Engineer: The target is a DUF2288 domain-containing protein from Gammaproteobacteria.

Target sequence: MDKPSTIESANTELHGQLLSQTAKVEWKELEKHFARGVVLVVSGHLDLIEVATAMSRDDKDQVSAWMTADHLAIASVGNAKDWQHRDPILWAVVAAPWVIVQERDALIS

Starting minibinder: QRRFSARRYRRIDSGFLDFLERAQRRAKRRYRRRAAARGEPVSPFEELRFIAESVEDEVYERFADED

In silico complex, binder last:
């Protein structure tokens, strides 16, 4: 059983794993990861876990489409300055080597 | 264990931000030159991965005295 509906099974297991690893972080915890250039920013238009899942599965087409639409991007110097100043609550999930973050307090309210 | 040590890593300042931005630009140029030399199209996701890997190497070397 080396390839059991392999993509779907792997995707489901990966999704559950990423969901359980989602955490709230502050800039001070994120700072070292940003300094290593591995922080990605997800717009409020996307589901953080869906993005992390696609990144972990190396889904080139989906990830590229999001980047082209400006819904996913590497964290910029502008992001870092803004976060240092405001110190907002960010939701983060790791999909190695990436730390994927979304400022989504507006999601609930 | 799971968090930064303030002793090993200082807060990001404007000098580090300049370094990071330049490292990202250098990596972007290298990727695009390589893709062009190979006749390969630019892939936004492959570019993202290349930039992140290249920048991580540069950051690691610059701050490798951490412990």
């Amino acid at each position: 059983m080396d390839k059991p509906s392999t993509i779907e099974s792997a995707n489901t297991e990966l999704h559950g794993q990423l969901l359980s690893q989602t955490a709230k972080v502050e800039w001070k915890e994120l700072e070292k990861h940003f300094a290593r250039g591995v922080v990605l920013v997800v717009s409020g238009h996307l589901d953080l876990i869906e993005v992390a899942t696609a990144m972990s599965r190396d889904d080139k087409d989906q990830v590229s489409a999001w980047m082209t639409a400006d819904h996913l991007a590497i964290a910029s110097v502008g992001n870092a300055k803004d976060w240092q100043h405001r110190d907002p609550i960010l939701w983060a999930v790791v999909a190695a080597p990436w730390v994927i973050v979304q400022e989504r307090d507006a999601l609930i309210s | 264990q799971r968090r930064f040590s303030a002793r090993r890593y200082r807060r990001i300042d404007s000098g580090f931000l300049d370094f990071l931005e330049r490292a990202q630009r250098r990596a972007k140029r290298r990727y695009r030159r390589r893709a062009a030399a190979r006749g390969e199209p630019v892939s936004p996701f492959e570019e993202l991965r290349f930039i992140a890997e290249s920048v991580e190497d540069e950051v690691y070397e610059r701050f490798a005295d951490e412990d």

Every structure and outcome here is a computed prediction, with no measured binding behind it.

Is it true that the binder mutation L20W would leave binding unaffected?

Analyst: No, predicted binding rises sharply. The starting binder has no reliable placement on the target. In the mutant, Trp20 in the first helix rests against target Phe34, Ala35 and Val77 and hydrogen-bonds to the backbone of Phe34 and Ala35. Its broad ring and NH group probably provide an anchor that leucine cannot. This becomes the running best.

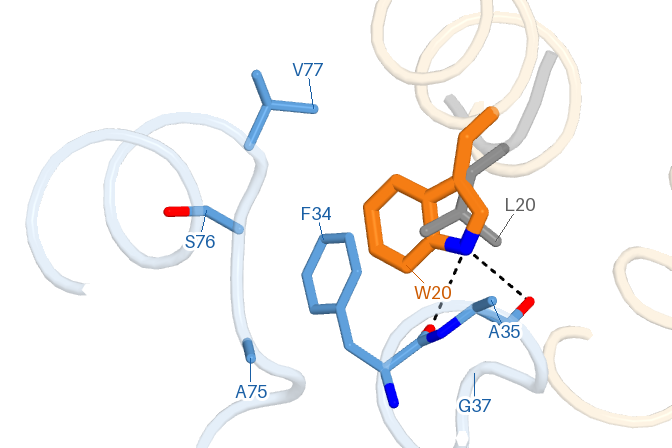
L20W beside target Phe34, Ala35 and Val77, with the old side chain gray, the new one orange and target residues blue. Dashes in these pictures mark polar contacts in a single prediction; the text goes by what most predictions agree on, which may be fewer bonds.

Engineer: After I12K, does the binder attach better?

Analyst: No, it is predicted to attach less well. Ile12, in a binder loop, lies against target Trp27, Glu31 and Phe34, whereas lysine finds no lasting partner. That largely aromatic patch seems to prefer a nonpolar side chain. Nearby, binder Phe4 picks up target Lys32 and Ala35, while binder Tyr9 leaves Lys32.

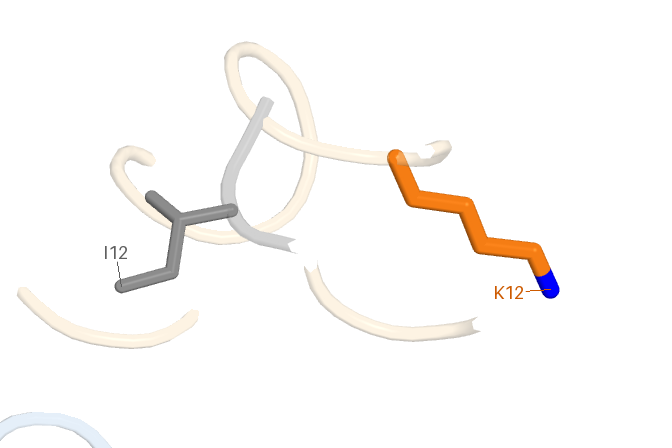
I12K, with the old binder laid onto the new pose and no target residue close enough to draw.

Engineer: Does F4Q/P44L/L48K leave binding better or worse than the running best?

Analyst: Far worse in the prediction, with no dependable binding pose. In the binder's second helix, Pro44 normally meets target Ser64 and Met67, and Leu48 nestles among target Leu40, Met67, Ile74 and Trp98. Binder Phe4 has no stable contact to lose. Putting lysine's charge in that greasy pocket is a likely cause, though the mutations are not separated.

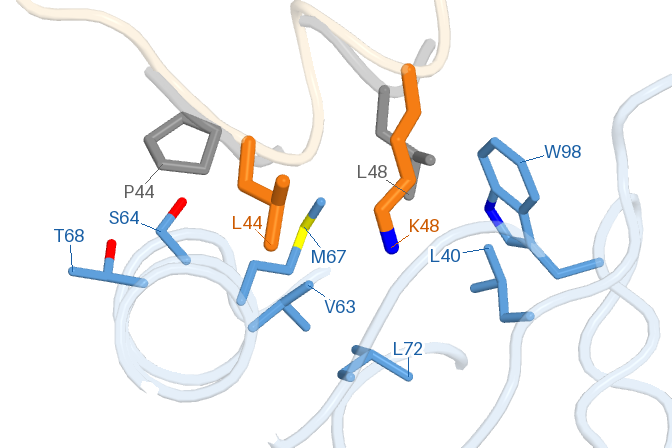
L48K and P44L laid onto the earlier pose, near target Leu40, Ser64, Met67 and Trp98.

Engineer: Would you expect Y9E to help the binder engage the target?

Analyst: No, modelled engagement seems unaffected. The binder's loop residue Tyr9 leans on target Lys32, and glutamate gives that up without forming a steady salt bridge. The contact appears dispensable, and the running best stays unchanged.

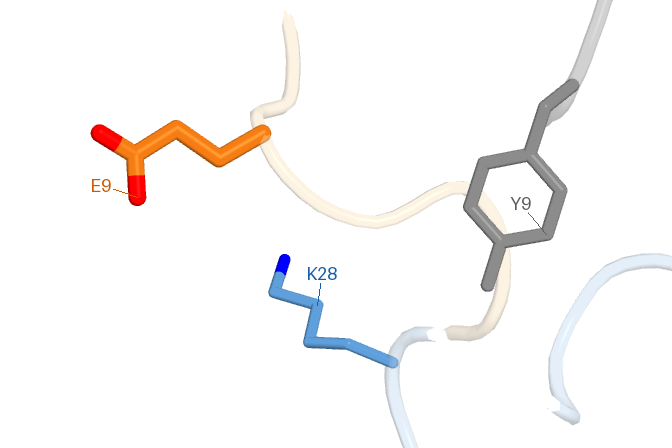
Y9E near target Lys28, with the old binder laid onto the new pose.

Engineer: Would E46A leave binding unaffected?

Analyst: Yes, predicted binding is essentially the same. Glu46, in the binder's second helix, only grazes target Lys60, so despite their opposite charges there is apparently little for alanine to lose. The mutation is not kept.

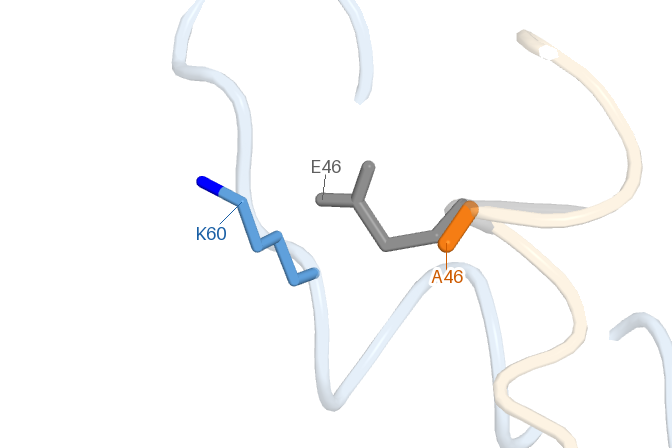
E46A beside target Lys60.

Engineer: Does the binder attach better after F16Y?

Analyst: No, it is predicted to attach far less well. Phe16, in the binder's first helix, sits against target Ala35, and the mutant has no convincing pose. Tyrosine adds only a hydroxyl, which suggests this spot lacks either the room or a polar partner for it.

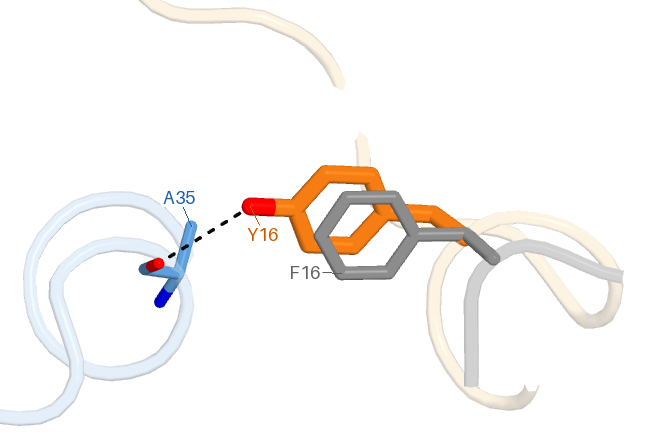
F16Y beside target Ala35.

Engineer: Tell me whether Y9K/P44Q/A52H binds better or worse than the running best.

Analyst: Worse, as modelled. Binder Lys9 loses tyrosine's contact with target Lys32. Binder Gln44 still meets target Ser64 and Met67 and adds a hydrogen bond to Thr68. In the binder's second helix, His52 keeps alanine's contact with target Trp98, reaches Val38 and hydrogen-bonds to the backbone of Arg36. These mostly added contacts don't explain the decline, and no single mutation can be blamed.

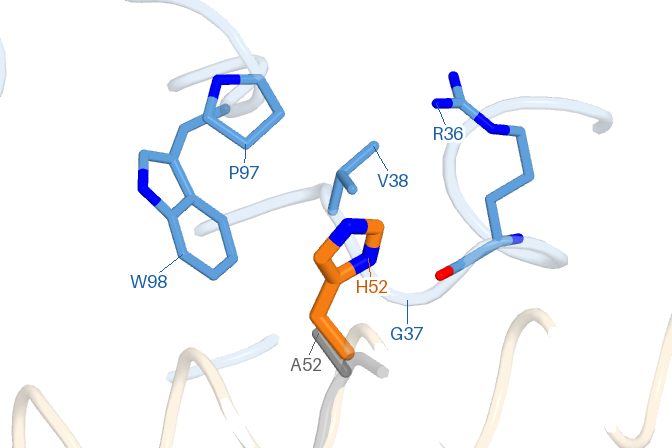
A52H among target Arg36, Val38 and Trp98.

Engineer: Should I12D help engagement?

Analyst: No, it is expected to hinder it. Aspartate loses the binder loop's hold at this position on target Trp27, Glu31 and Phe34. Since either charge does worse here, the loss of isoleucine's nonpolar surface is the likelier explanation than any particular repulsion.

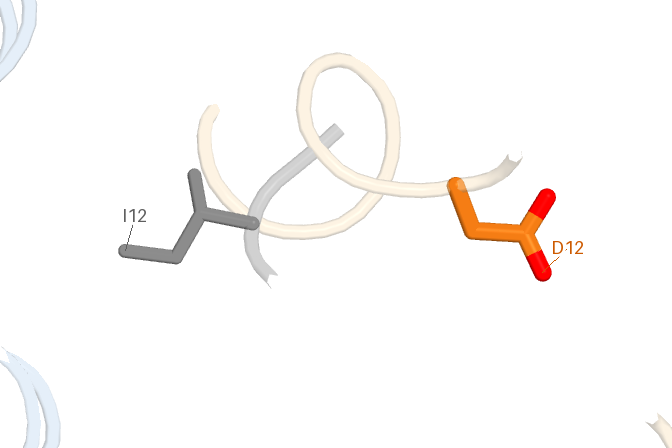
I12D, with the old binder laid onto the new pose and no target residue near enough to show.

Engineer: Is it true that Q24Y/S43Q/F45Y would leave binding unaffected?

Analyst: No, predicted binding rises greatly. In the binder's first helix, Tyr24 lies against target Ile74, which glutamine only brushes. In its second helix, Tyr45 keeps phenylalanine's contacts with target Met55, Asp58, Lys60 and Val63 and its backbone hydrogen bond to Ser64; it loses Trp98 but gains a hydrogen bond to Asp58. Binder loop residue 43 gives up a faint touch on target Ser64, and binder Val59 now reaches target Ala35. Either tyrosine could be contributing, but neither is tested alone. All three mutations enter the running best.

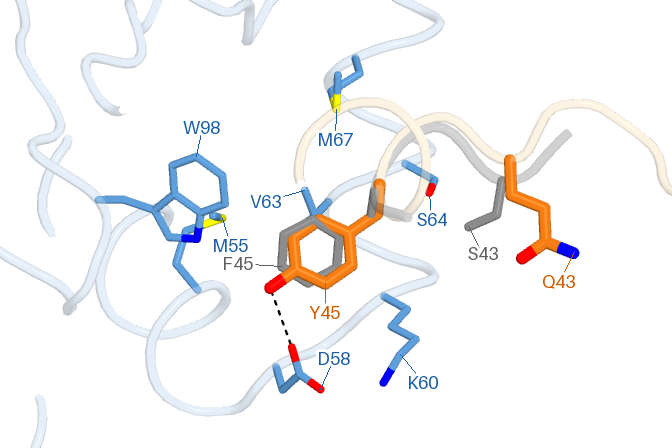
F45Y and S43Q near target Met55, Asp58, Lys60, Val63 and Ser64.

Engineer: After F4Y, does the binder attach better than before?

Analyst: No, about as before in the prediction. In the running best, binder loop residue Phe4 touches target Arg36, while tyrosine has no steady partner. Binder Val59 also leaves target Ala35, and binder Arg49 moves away from the like charge of target Lys60. These shifts may be minor or may cancel, and Phe4 stays.

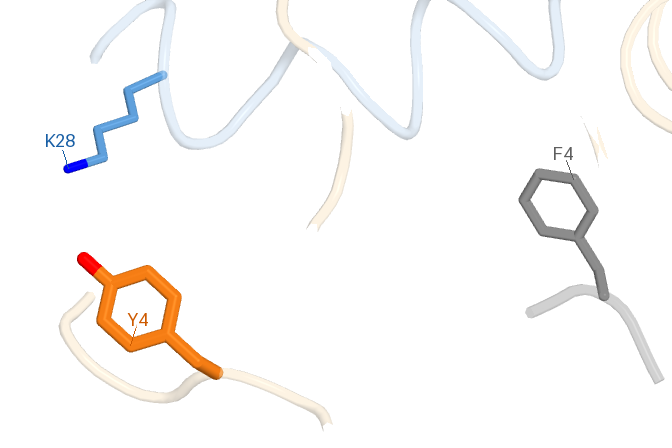
F4Y near target Lys28, with the old binder laid onto the new pose.

Engineer: Is binding better or worse with L17V?

Analyst: Far worse, as computed. Leu17, in the binder's first helix, contacts target Phe34, Val77 and Lys81, and the shorter valine misses Phe34. Binder Ile12 gains contact with that ring, while binder Val59 and Arg49 part from target Ala35 and Lys60. Those last shifts also occur harmlessly with F4Y, so valine's reduced reach and poorer fit to a helix are likelier causes.

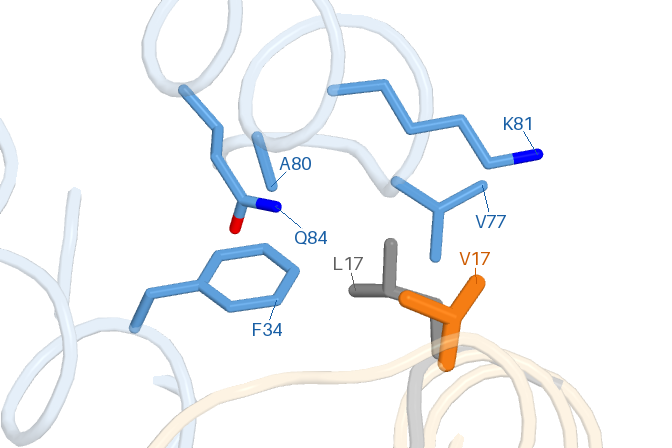
L17V beside target Phe34, Val77 and Lys81.

Engineer: Would you expect F4M to help?

Analyst: No, predicted engagement seems unaffected. Methionine drops the contact with target Arg36, binder Tyr9 leaves target Lys32, and binder Arg49 again separates from target Lys60. This loop position appears to contribute little, and the mutant is set aside.

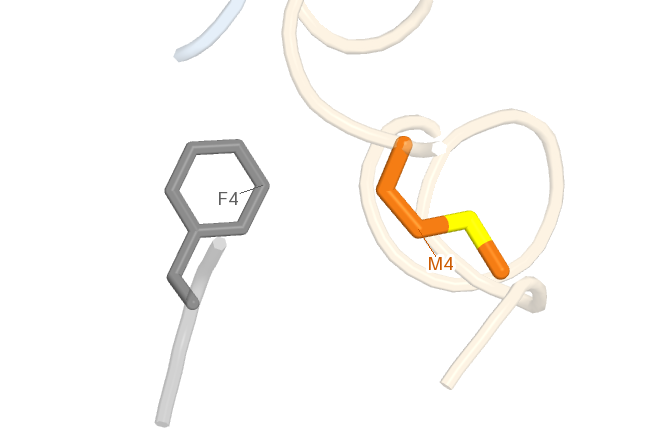
F4M, with the old binder laid onto the new pose and no target residue within drawing range.

Engineer: Would L17F/A52E/E56D leave binding unaffected?

Analyst: No, predicted binding drops. Binder Phe17 keeps leucine's partners and adds target Ala80 and Gln84. In the binder's second helix, Glu52 touches target Val38 as well as Trp98, and binder Asp56 preserves the salt bridge to target Arg36. Binder Phe16 gains target Phe34, but binder Ile12 loses target Trp27. Crowding at 17 or a charge beside nonpolar residues at 52 might be responsible; the contacts don't settle it.

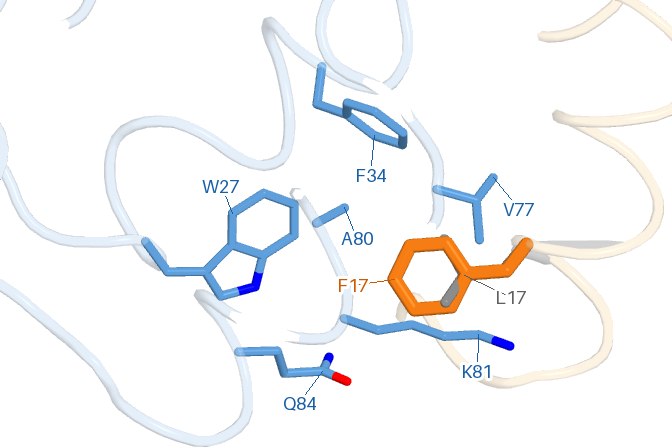
L17F among target Trp27, Phe34, Val77, Ala80, Lys81 and Gln84.

Engineer: Does the binder attach better after P44W?

Analyst: No, it is modelled to attach less well. Tryptophan keeps target Met67 and hydrogen-bonds to Thr68, but loses Ser64. Next door, binder Tyr45 loses both target Met55 and its backbone hydrogen bond to Ser64. The bulky ring probably unseats this end of the second helix.

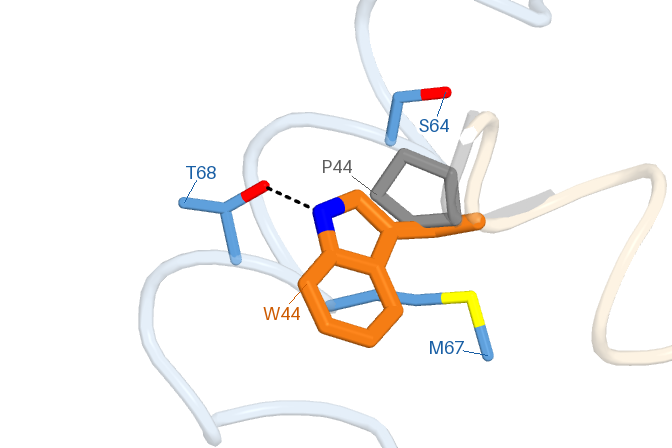
P44W beside target Ser64, Met67 and Thr68.

Engineer: Does A6W leave binding better or worse than the running best?

Analyst: Neither; predicted binding looks about equal. Binder loop residue Ala6 only skims target Lys32, whereas tryptophan spreads across Glu31, Lys32 and Ala35. Binder Tyr9 loses target Lys32, however, so the loop may simply be trading contacts. Ala6 stays.

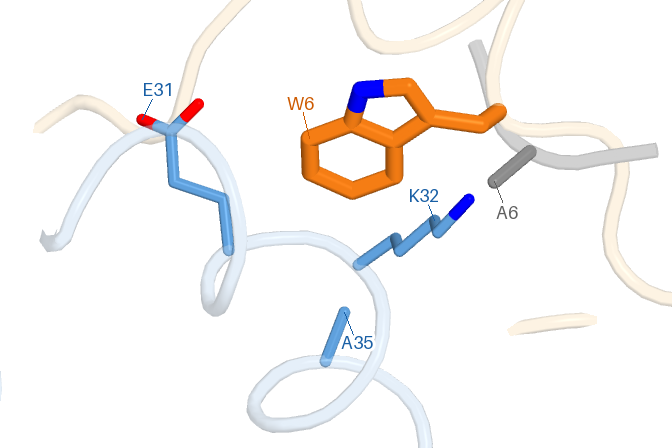
A6W beside target Glu31, Lys32 and Ala35.

Engineer: Would you expect A52S to help the binder engage?

Analyst: Yes, it is predicted to help. Serine retains alanine's contact with target Trp98 and adds a hydrogen bond to the backbone of target Gly37. Its hydroxyl seems small enough to reach a polar partner without disturbing the neighbours. A52S joins the running best.

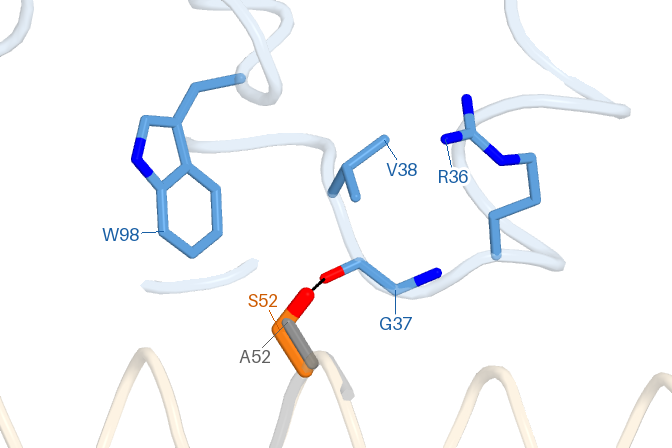
A52S beside target Arg36, Gly37, Val38 and Trp98.

Engineer: Is it true that W20T/P44Q/E46I would leave binding unaffected?

Analyst: No, predicted binding falls steeply, and no reliable pose remains. The mutations remove the tryptophan on target Phe34, Ala35 and Val77, the proline on Ser64 and Met67, and the glutamate near Lys60. Given the effect of L20W alone, losing binder Trp20 is the leading suspect, though this mutant doesn't isolate it.

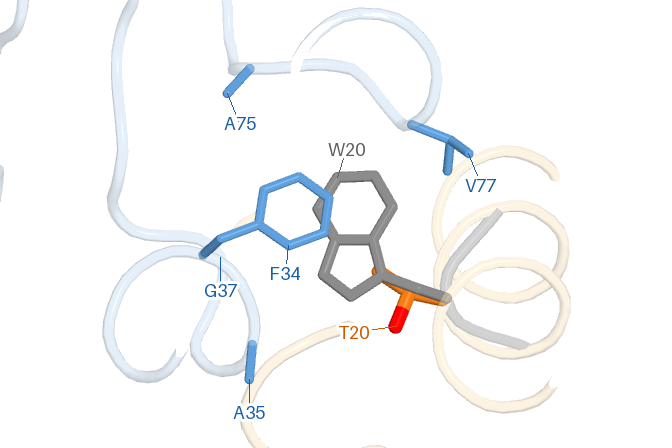
W20T near target Phe34, Ala35 and Val77.

Engineer: Which design is best overall?

Analyst: The one carrying L20W/Q24Y/S43Q/F45Y/A52S. It is predicted to bind far better than the start, with a confidently modelled interface.

Final sequence: QRRFSARRYRRIDSGFLDFWERAYRRAKRRYRRRAAARGEPVQPYEELRFISESVEDEVYERFADED

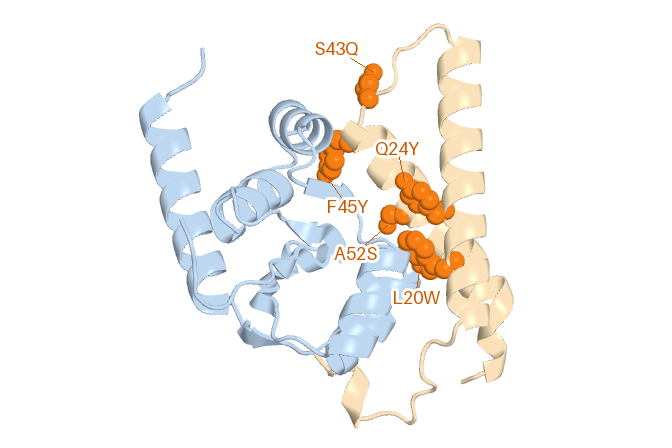
The final complex, with the target pale blue, the binder pale orange and side chains that differ from the start as orange spheres.

Engineer: What does this target want from a binder?

Analyst: The predictions favor nonpolar anchors backed by well-placed hydrogen bonds. On the binder's first helix, that means Trp20 against target Phe34, Ala35 and Val77, flanked by binder Phe16 and Leu17. In the preceding loop, Ile12 offers a nonpolar side chain to target Trp27.

On the binder's second helix, they favor compact Pro44, Leu48 in the hydrophobic pocket, and small, polar Ser52 bonding to target Gly37. Binder Glu56 pairs with target Arg36. Binder Tyr45 bonds to target Asp58 and binder Tyr24 arrives against target Ile74, though their benefit is seen only together with S43Q.

They disfavor charge at binder position 12, tyrosine at 16, valine at 17 and tryptophan at 44, and probably charge at 48 or a small residue at 20. Positions 4, 6, 9 and 46 tolerate the single mutations tried without gaining from them. Extra contacts alone do not promise better predicted binding, especially when they disturb the anchors.